The target is a VOC domain-containing protein from Alphaproteobacteria.

Target sequence: MKFVNPLPFVADIDRSKRFYCEVLQLRVLEDHGDFVRFSDGFALHDGPSLHRTVFGESRLEDGPYGRRNLVFYFEDEDIDAAFERIAGRVELIHGISEQSWGQRVFRFFDPDGHIIEIGEPQ

Starting binder sequence: GKVHMLVTVKDGILYFNPVIIDDAGKKHNITREIDADKYLKAEVKSLAEEVLQDALEKIDRMYPGNLDMDNLDISIEIDLSGDSSLQ

A model of the two together, with the target as the first chain:
């Protein structure tokens, strides 16, 4: 068994591709129109089309794909510089804060309400 | 389907950028980077063909029925002028 990538659903794949490239500075490795994979093992899929593929029918519920039940975790060697660059461009959950395990992190939402966490390397 | 692949070189790295339009009209871009140190200029076309074949096989697995492998219009453009050390 090999883990390849998570596959969060997004409402607008072009919007999300721009967000992850411009805000998180990820590099696109593959772009298949409805599926985008980044060089760092992260990926995105168009929500409506993948939902139909998985369940054979349209999504029954409205609301954002981010359900506040997953965290997509990234590390940056200079978290203070990353925060300065990112914080004004996103819906921030909280600024840099030292966690109970000793790591400094900050958290924000992506365009679909998925939780992003940027932490110092461990 | 249609294929256009651009192969370039910069700072000792070969860049393979196949753009594939399948029979359903879906556009695929699969970037591949390979260290140029292990290859001669004469080997780059053969390597490009291997990279393209891997990309086509991946698309065929991911999107079954979208690509007729026997009916492809293929164009490969190789521009190695960006690195004079490649022999």
């Amino acid at each position: 068994m090999k883990f390849v990538n998570p596959l969060p659903f997004v409402a607008d794949i072009d919007r999300s591709k721009r967000f992850y490239c411009e805000v998180l500075q990820l590099r696109v490795l593959e772009d298949h129109g409805d599926f985008v994979r980044f060089s760092d093992g992260f990926a995105l899929h168009d929500g409506p089309s993948l939902h139909r593929t998985v369940f054979g029918e349209s999504r029954l519920e409205d609301g954002p794909y981010g359900r506040r039940n997953l965290v997509f975790y990234f590390e940056d060697e200079d978290i203070d510089a990353a925060f300065e660059r990112i914080a004004g461009r996103v819906e921030l959950i909280h600024g840099i804060s030292e966690q109970s395990w000793g790591q400094r992190v900050f958290r924000f939402f992506d365009p679909d309400g998925h939780i992003i966490e940027i932490g110092e390397p461990q | 389907g249609k294929v256009h692949m651009l192969v370039t070189v910069k700072d000792g790295i070969l860049y393979f950028n196949p753009v594939i339009i399948d029979d359903a009209g879906k556009k695929h871009n699969i970037t591949r980077e390979i260290d140029a140190d292990k290859y001669l200029k004469a080997e780059v076309k053969s390597l490009a063909e291997e990279v393209l074949q891997d990309a086509l096989e991946k698309i065929d697995r991911m999107y079954p029925g979208n690509l007729d492998m026997d009916n492809l219009d293929i164009s490969i453009e190789i521009d190695l002028s960006g690195d004079s050390s490649l022999q």

All structures and outcomes here are computed predictions, and none comes from a laboratory measurement.

## Round 1: Lys26 and Tyr63

The binder's Lys26, on strand 3, forms a salt bridge with target Asp34, while its loop residue Tyr63 hydrogen-bonds to Asp34 and lies against target His32. How do Lys26Asp and Tyr63Arg compare with the starting design, our first reference?

Predicted affinity decreases. Arg63 pairs with Asp34 but leaves His32, and Asp26 makes no lasting contact. The new salt bridge may not compensate for losing both the lysine's charge and the tyrosine's ring.

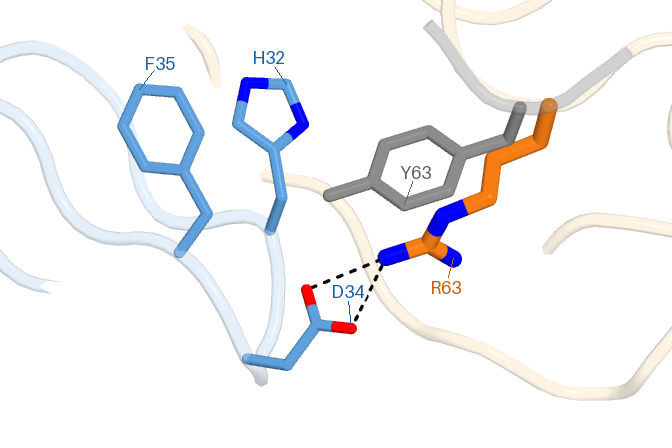
Tyr63Arg with target His32, Asp34 and Phe35; close-ups show old side chains in gray, new ones in orange and target residues in blue. Throughout, dashed lines are the polar contacts of just the one model drawn; the text counts only contacts that most of the models share.

## Round 2: Thr31 and Ile59

Binder Thr31, on strand 3, hydrogen-bonds backbone to backbone with target Leu29, and Ile59, on helix 1, grazes target His32. What follows from Thr31Ile with Ile59Val?

Predicted affinity is essentially unchanged, so the reference stays. Ile31 keeps the backbone bond and adds nonpolar contact with Leu29, but Val59 falls short of the target and binder Lys58 stops packing against target Glu30. Small gains and losses may cancel.

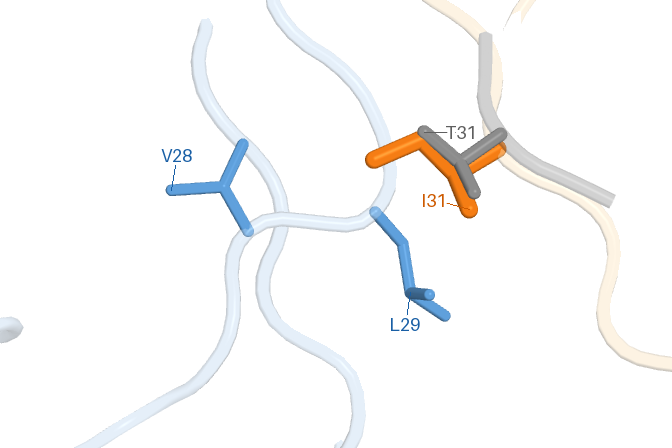
Thr31Ile with target Val28 and Leu29.

## Round 3: Ile30, Thr31 and Lys58

Binder Ile30 rests against target Glu30 and His32, next to Thr31's backbone bond. On helix 1, Lys58 packs and forms a salt bridge with Glu30, close to the target's positive Arg37. What do Ile30Val, Thr31Pro and Lys58Arg do?

They decrease predicted affinity, and the complex cannot be modelled reliably. Proline lacks a backbone NH and could disrupt strand pairing, although any of these substitutions might contribute.

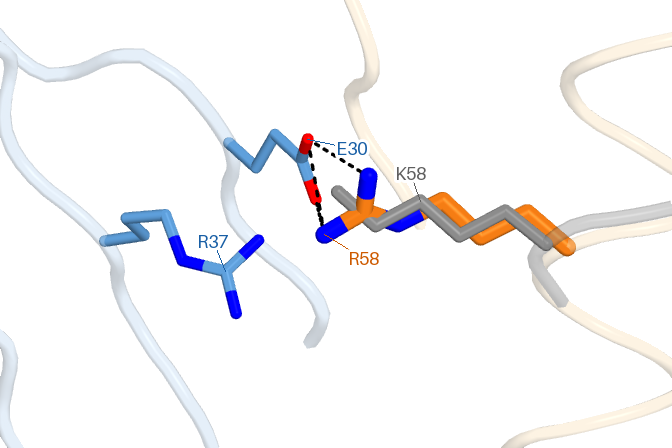
Lys58Arg with target Glu30 and Arg37.

## Round 4: Lys26, Asn29 and Ile59

On strand 3, binder Asn29 shares a backbone hydrogen bond with target Asp31. Lys26 pairs with target Asp34, and Ile59 skims target His32. What is the effect of Lys26His, Asn29Arg and Ile59Tyr?

Predicted affinity decreases, with no dependable binding arrangement to inspect. A mostly neutral histidine would weaken the pairing with Asp34, and tyrosine might crowd the helix, but both explanations are tentative.

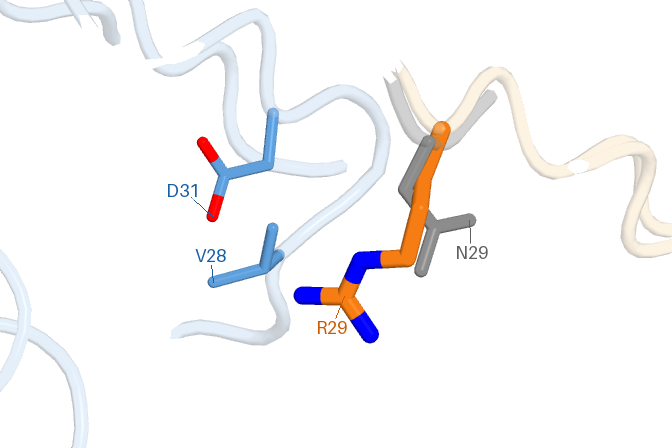
Asn29Arg with target Val28 and Asp31.

## Round 5: Asn29 and Ile59

Suppose Asn29Arg, at the backbone link to target Asp31, comes with Ile59Trp, at the fringe of target His32. How does the binder fare?

There is a large decrease in predicted affinity, and its placement is again uncertain. Rounds 4 and 5 both combine Arg29 with a bulky aromatic at 59, so neither change can be singled out.

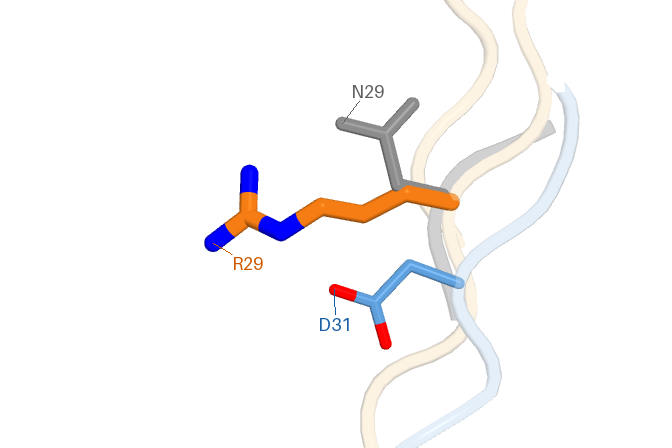
Asn29Arg with target Asp31.

## Round 6: Pro18

Binder Pro18 sits on strand 2 and has no sustained contact with the target. Does Pro18Leu matter?

Predicted affinity increases, and this design becomes the reference. Leu18 also stays off the target, and binder Lys58 loses its packing against target Glu30, so contacts do not explain the gain. Restoring a backbone NH may help strand 2 support the fold.

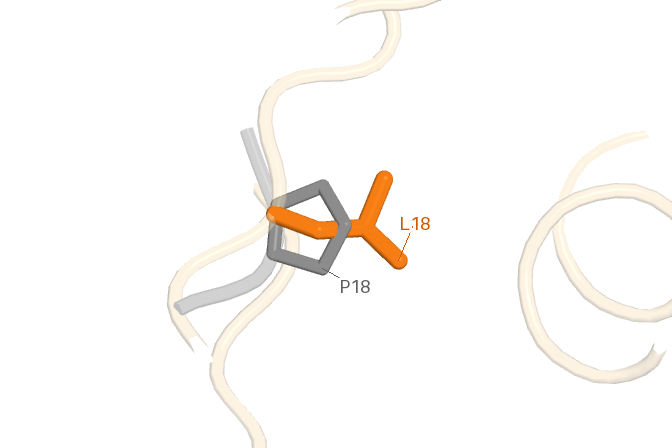
Pro18Leu, with no target residue close enough to draw.

## Round 7: Thr31, Arg32 and Met62

Binder Thr31 bonds to target Leu29's backbone, its neighbour Arg32 has no regular partner, and Met62, on helix 1, lies against target His32 and Phe35. What comes of Thr31Ser, Arg32Gln and Met62Tyr?

Predicted affinity holds about level, and none is kept. Ser31 preserves the backbone bond, Gln32 remains unengaged, and Tyr62 covers the same rings as methionine. Each replacement seems able to do its predecessor's job.

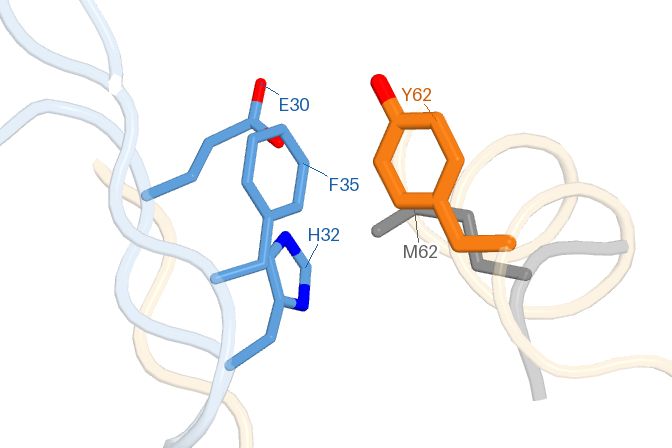
Met62Tyr with target Glu30, His32 and Phe35.

## Round 8: His28, Arg32 and Glu33

Along strand 3, binder His28 hydrogen-bonds and packs with target His32, Arg32 is unpartnered, and Glu33 forms a salt bridge with target Arg27. What happens with His28Ile, Arg32Glu and Glu33Gln?

Predicted affinity decreases sharply. Ile28 touches His32 without hydrogen bonding, Glu32 finds no partner, and Gln33 only brushes Arg27. Binder Ile30 leaves His32, Lys26 settles against it, and Tyr63 moves its hydrogen bond there from target Asp34. The lost polar pairings at 28 and 33 are plausible causes.

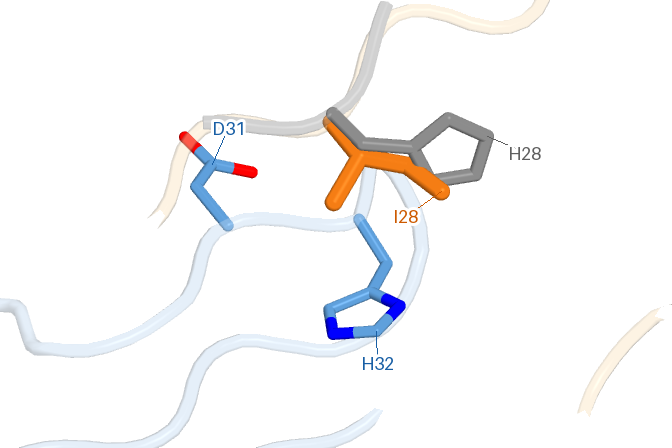
His28Ile with target Asp31 and His32.

## Round 9: Thr31 and Lys58

Binder Thr31 links to target Leu29 through the backbone, while Lys58 pairs with target Glu30 near target Arg37. Where do Thr31Ile and Lys58Ser lead?

Predicted affinity increases, and both join the reference. Ile31 retains the backbone bond, and Ser58 has no persistent target contact. Relieving repulsion from Arg37 may outweigh the lost salt bridge, though neither substitution is tested alone.

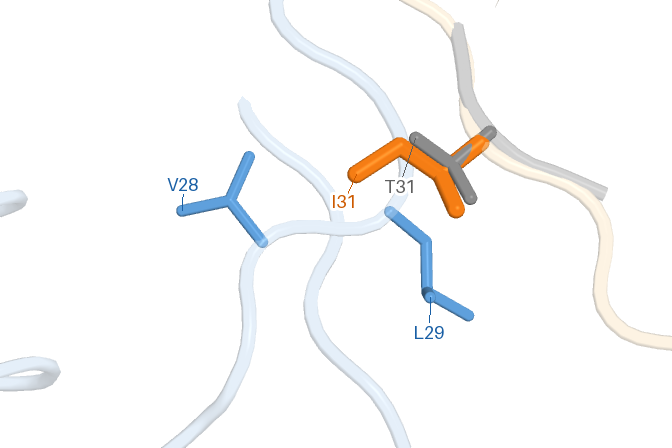
Thr31Ile with target Val28 and Leu29.

## Round 10: Lys27, Glu33 and Tyr63

Binder Lys27, on strand 3, lightly touches target Asp31, His32 and Gly33. Glu33 pairs with target Arg27, and Tyr63 engages target His32 and Asp34. How does the design respond to Lys27Leu, Glu33Lys and Tyr63Trp?

The decrease in predicted affinity is large. Leu27 remains peripheral, but Lys33 puts a positive charge beside Arg27. Trp63 lies against His32 and target Phe35 without bonding to Asp34, and binder Met62 loses His32. Turning attraction into repulsion at 33 probably contributes.

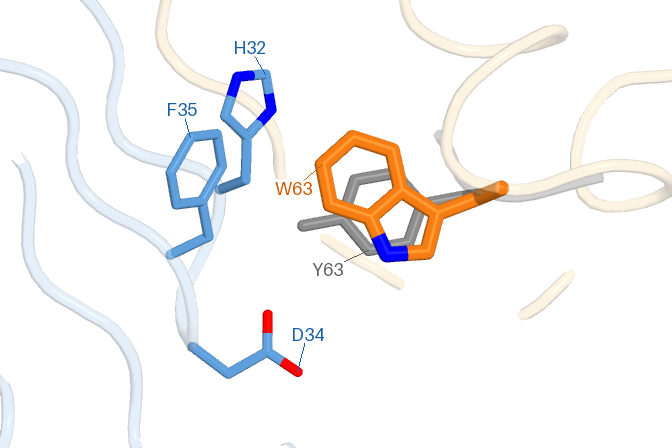
Tyr63Trp with target His32, Asp34 and Phe35.

## Round 11: Asn29

Binder Asn29 meets target Asp31 through a backbone hydrogen bond. What does Asn29Leu do by itself?

It leaves predicted affinity about the same and is set aside. Leu29 keeps the bond and also leans against Asp31. Nonpolar contact with a charged residue may simply add little.

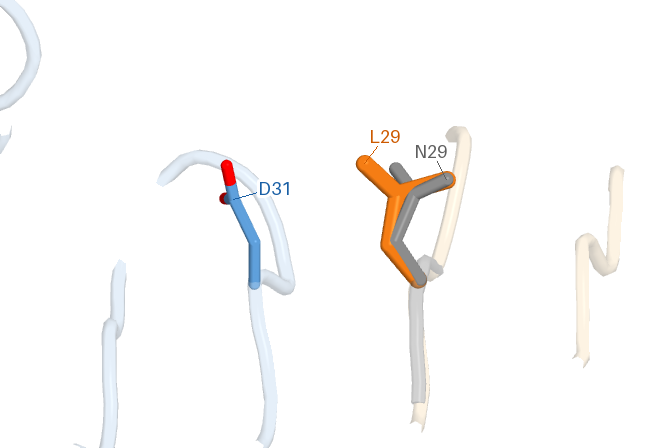
Asn29Leu with target Asp31.

## Round 12: Asp60 and Ser81

Neither binder Asp60, on helix 1, nor Ser81, in a loop, consistently reaches the target. What is the result of Asp60Asn with Ser81Asn?

Predicted affinity hardly moves, and the reference stands. Both asparagines stay off the target, as might be expected for mild polar changes outside the interface.

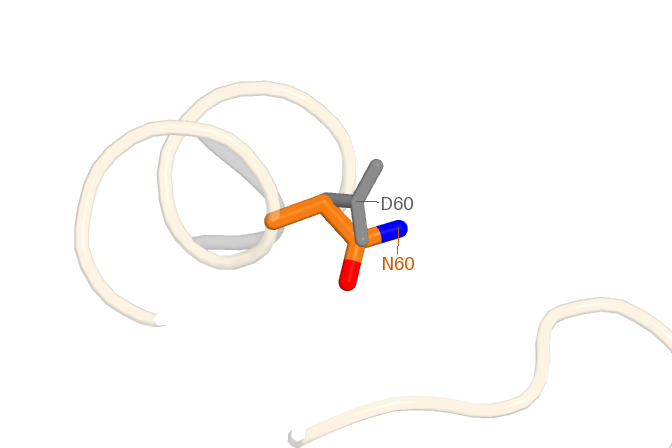
Asp60Asn, with no target residue near enough to show.

## Round 13: Ile31 and Ser75

Binder Ile31 bonds to target Leu29's backbone, whereas Ser75, on strand 4, has no stable target contact. How do Ile31Val and Ser75Asp compare with the reference?

No clear change in predicted affinity appears, so neither is retained. Val31 maintains the bond, and Asp75 stays unengaged. Position 31 seems to tolerate several side chains that permit strand pairing.

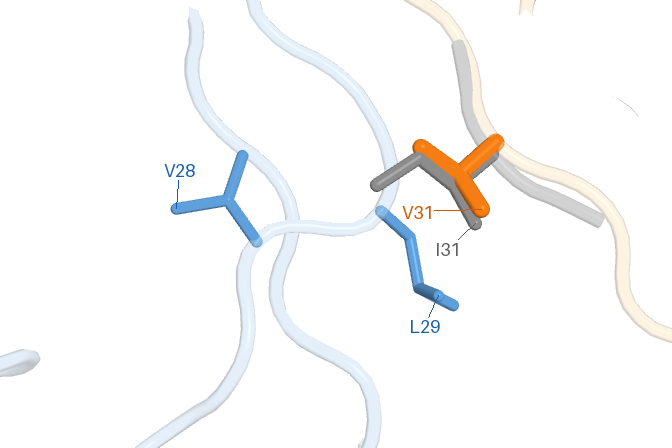
Ile31Val with target Val28 and Leu29.

## Round 14: Gly12

Binder Gly12 lies in a loop, without a target partner. What does Gly12Asn bring?

Predicted affinity stays much as it was, as does the reference. Asn12 makes no regular target contact, though binder Tyr63 now also packs against target Asp34. Asparagine can adopt many of glycine's turn conformations, which may explain the tolerance.

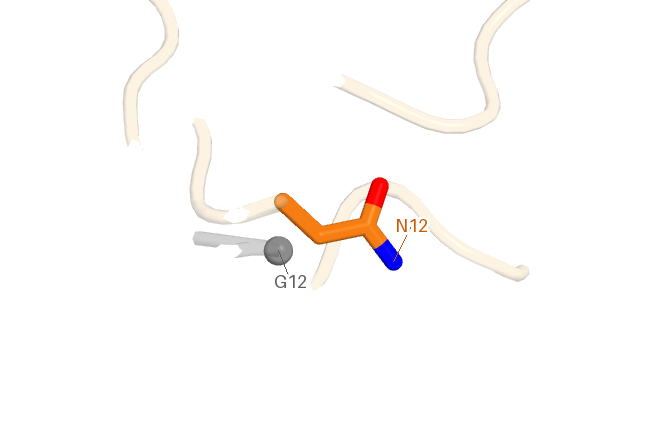
Gly12Asn, with no target residue within drawing range.

## Round 15: Gly12, Asn17 and Asn29

Binder Gly12 and strand 2's Asn17 both lack target partners, while Asn29 bonds to target Asp31's backbone. What happens when Gly12Asn, Asn17Thr and Asn29Leu come together?

Predicted affinity increases, and all three enter the reference. Leu29 keeps the bond and packs against Asp31, while Asn12 and Thr17 remain off the target. Gly12Asn and Asn29Leu were each neutral alone, suggesting either a role for strand-friendly Thr17 or small effects adding up.

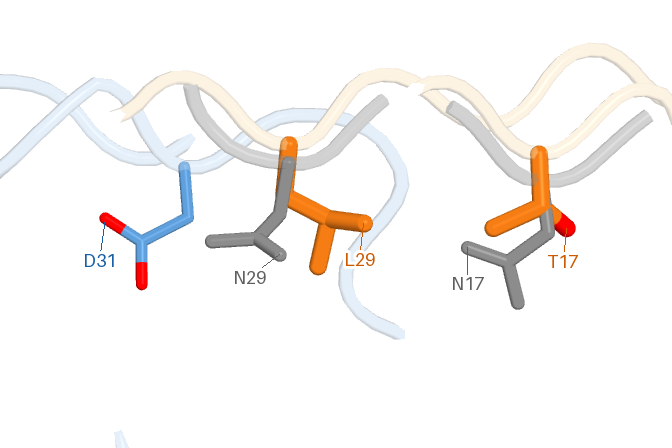
Asn29Leu and Asn17Thr with target Asp31.

## Round 16: Tyr63

Binder Tyr63 rests against target His32 and hydrogen-bonds to target Asp34. What is the effect of Tyr63Thr?

This single substitution decreases predicted affinity. Thr63 holds neither contact. Threonine still has a hydroxyl, but apparently lacks the reach and packing surface that tyrosine's ring provides.

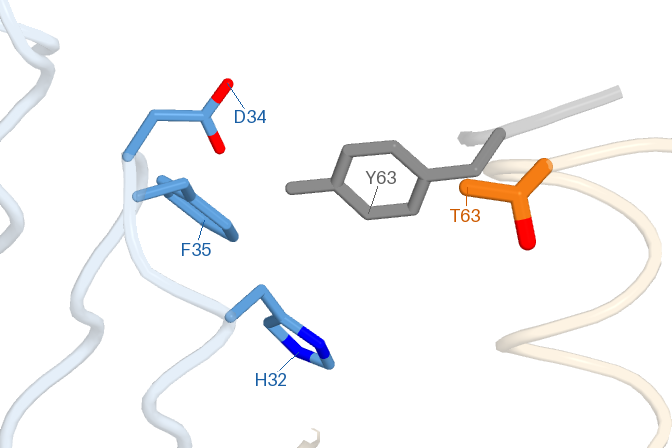
Tyr63Thr with target His32, Asp34 and Phe35.

## Round 17: His28, Leu29 and Glu33

Binder His28, Leu29 and Glu33 engage target His32, Asp31 and Arg27, respectively. What follows from His28Gln, Leu29Lys and Glu33Val?

Predicted affinity decreases steeply, and the model offers no trustworthy arrangement of the complex. Removing both the ring beside His32 and the charge facing Arg27 could loosen strand 3, but the individual effects are unresolved.

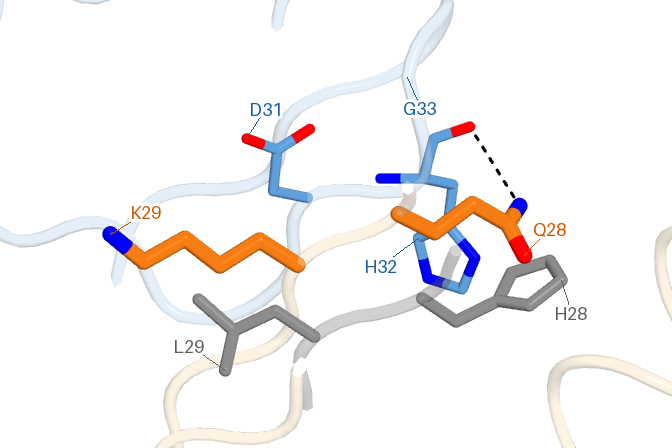
Leu29Lys and His28Gln with target Asp31, His32 and Gly33.

## Round 18: Glu33, Met62 and Tyr63

Binder Glu33 pairs with target Arg27, Met62 lies against target His32 and Phe35, and Tyr63 meets target His32 and Asp34. How do Glu33Gln, Met62Phe and Tyr63Phe fare?

Predicted affinity decreases. Gln33 hydrogen-bonds and packs with Arg27, Phe62 touches Phe35 and target Arg37 but leaves His32, and Phe63 contacts His32 and Phe35. Binder Lys26 gains contact with His32, Ser58 bonds to target Glu30, and Arg32 bonds to the backbone of target Leu29, against which Ile31 no longer packs. The gains may not offset losing the salt bridge and tyrosine's bond to Asp34.

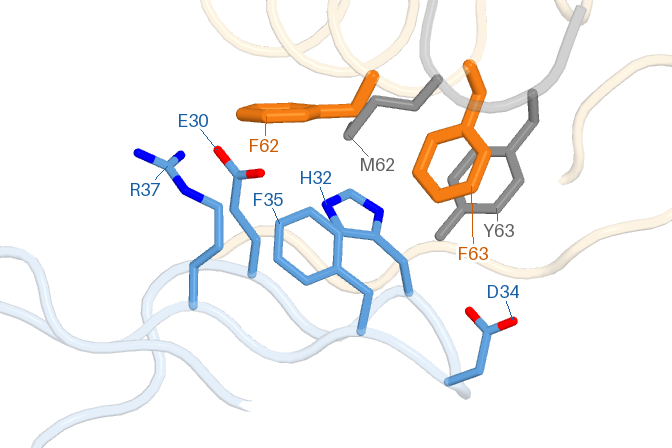
Met62Phe and Tyr63Phe with target Glu30, His32, Asp34, Phe35 and Arg37.

## The resulting design

The best design is the round 15 reference, carrying Gly12Asn, Asn17Thr, Pro18Leu, Asn29Leu, Thr31Ile and Lys58Ser. Its interface is modelled with confidence, and its predicted affinity is far above that of the starting design.

Final binder sequence: GKVHMLVTVKDNILYFTLVIIDDAGKKHLIIREIDADKYLKAEVKSLAEEVLQDALESIDRMYPGNLDMDNLDISIEIDLSGDSSLQ

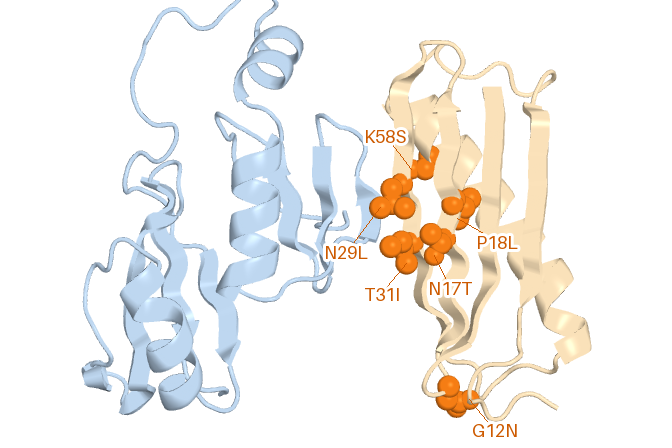
The whole final complex, with the target in pale blue, the binder in pale orange and side chains that differ from the start as orange spheres.

## What the predictions favor

The predictions favor a binder strand paired with the backbone of target Leu29 and Asp31. Binder positions 29 and 31 provide this, finally as leucine and isoleucine, though several side chains preserve the pairing. Around the target's His32 loop, they favor histidine at binder position 28 for hydrogen bonding, nonpolar packing from Ile30, and methionine or perhaps tyrosine at 62, which also covers target Phe35. Tyr63 has the most direct support, its ring meeting His32 and its hydroxyl suiting target Asp34.

Complementary charges flank the strand, with binder Lys26 facing target Asp34 and Glu33 facing target Arg27. Binder Arg32 pairs with target Glu30 in the final model, despite nearby Arg37. Serine at 58 and strand-compatible residues at 17 and 18 accompany the gains, with only Leu18 isolated.

The predictions argue against shortening Tyr63 to threonine. More tentatively, since these changes came in groups, they discourage replacing His28, removing or reversing the charges at 26 and 33, and introducing proline at 31, a positive side chain at 29 or a bulky aromatic at 59.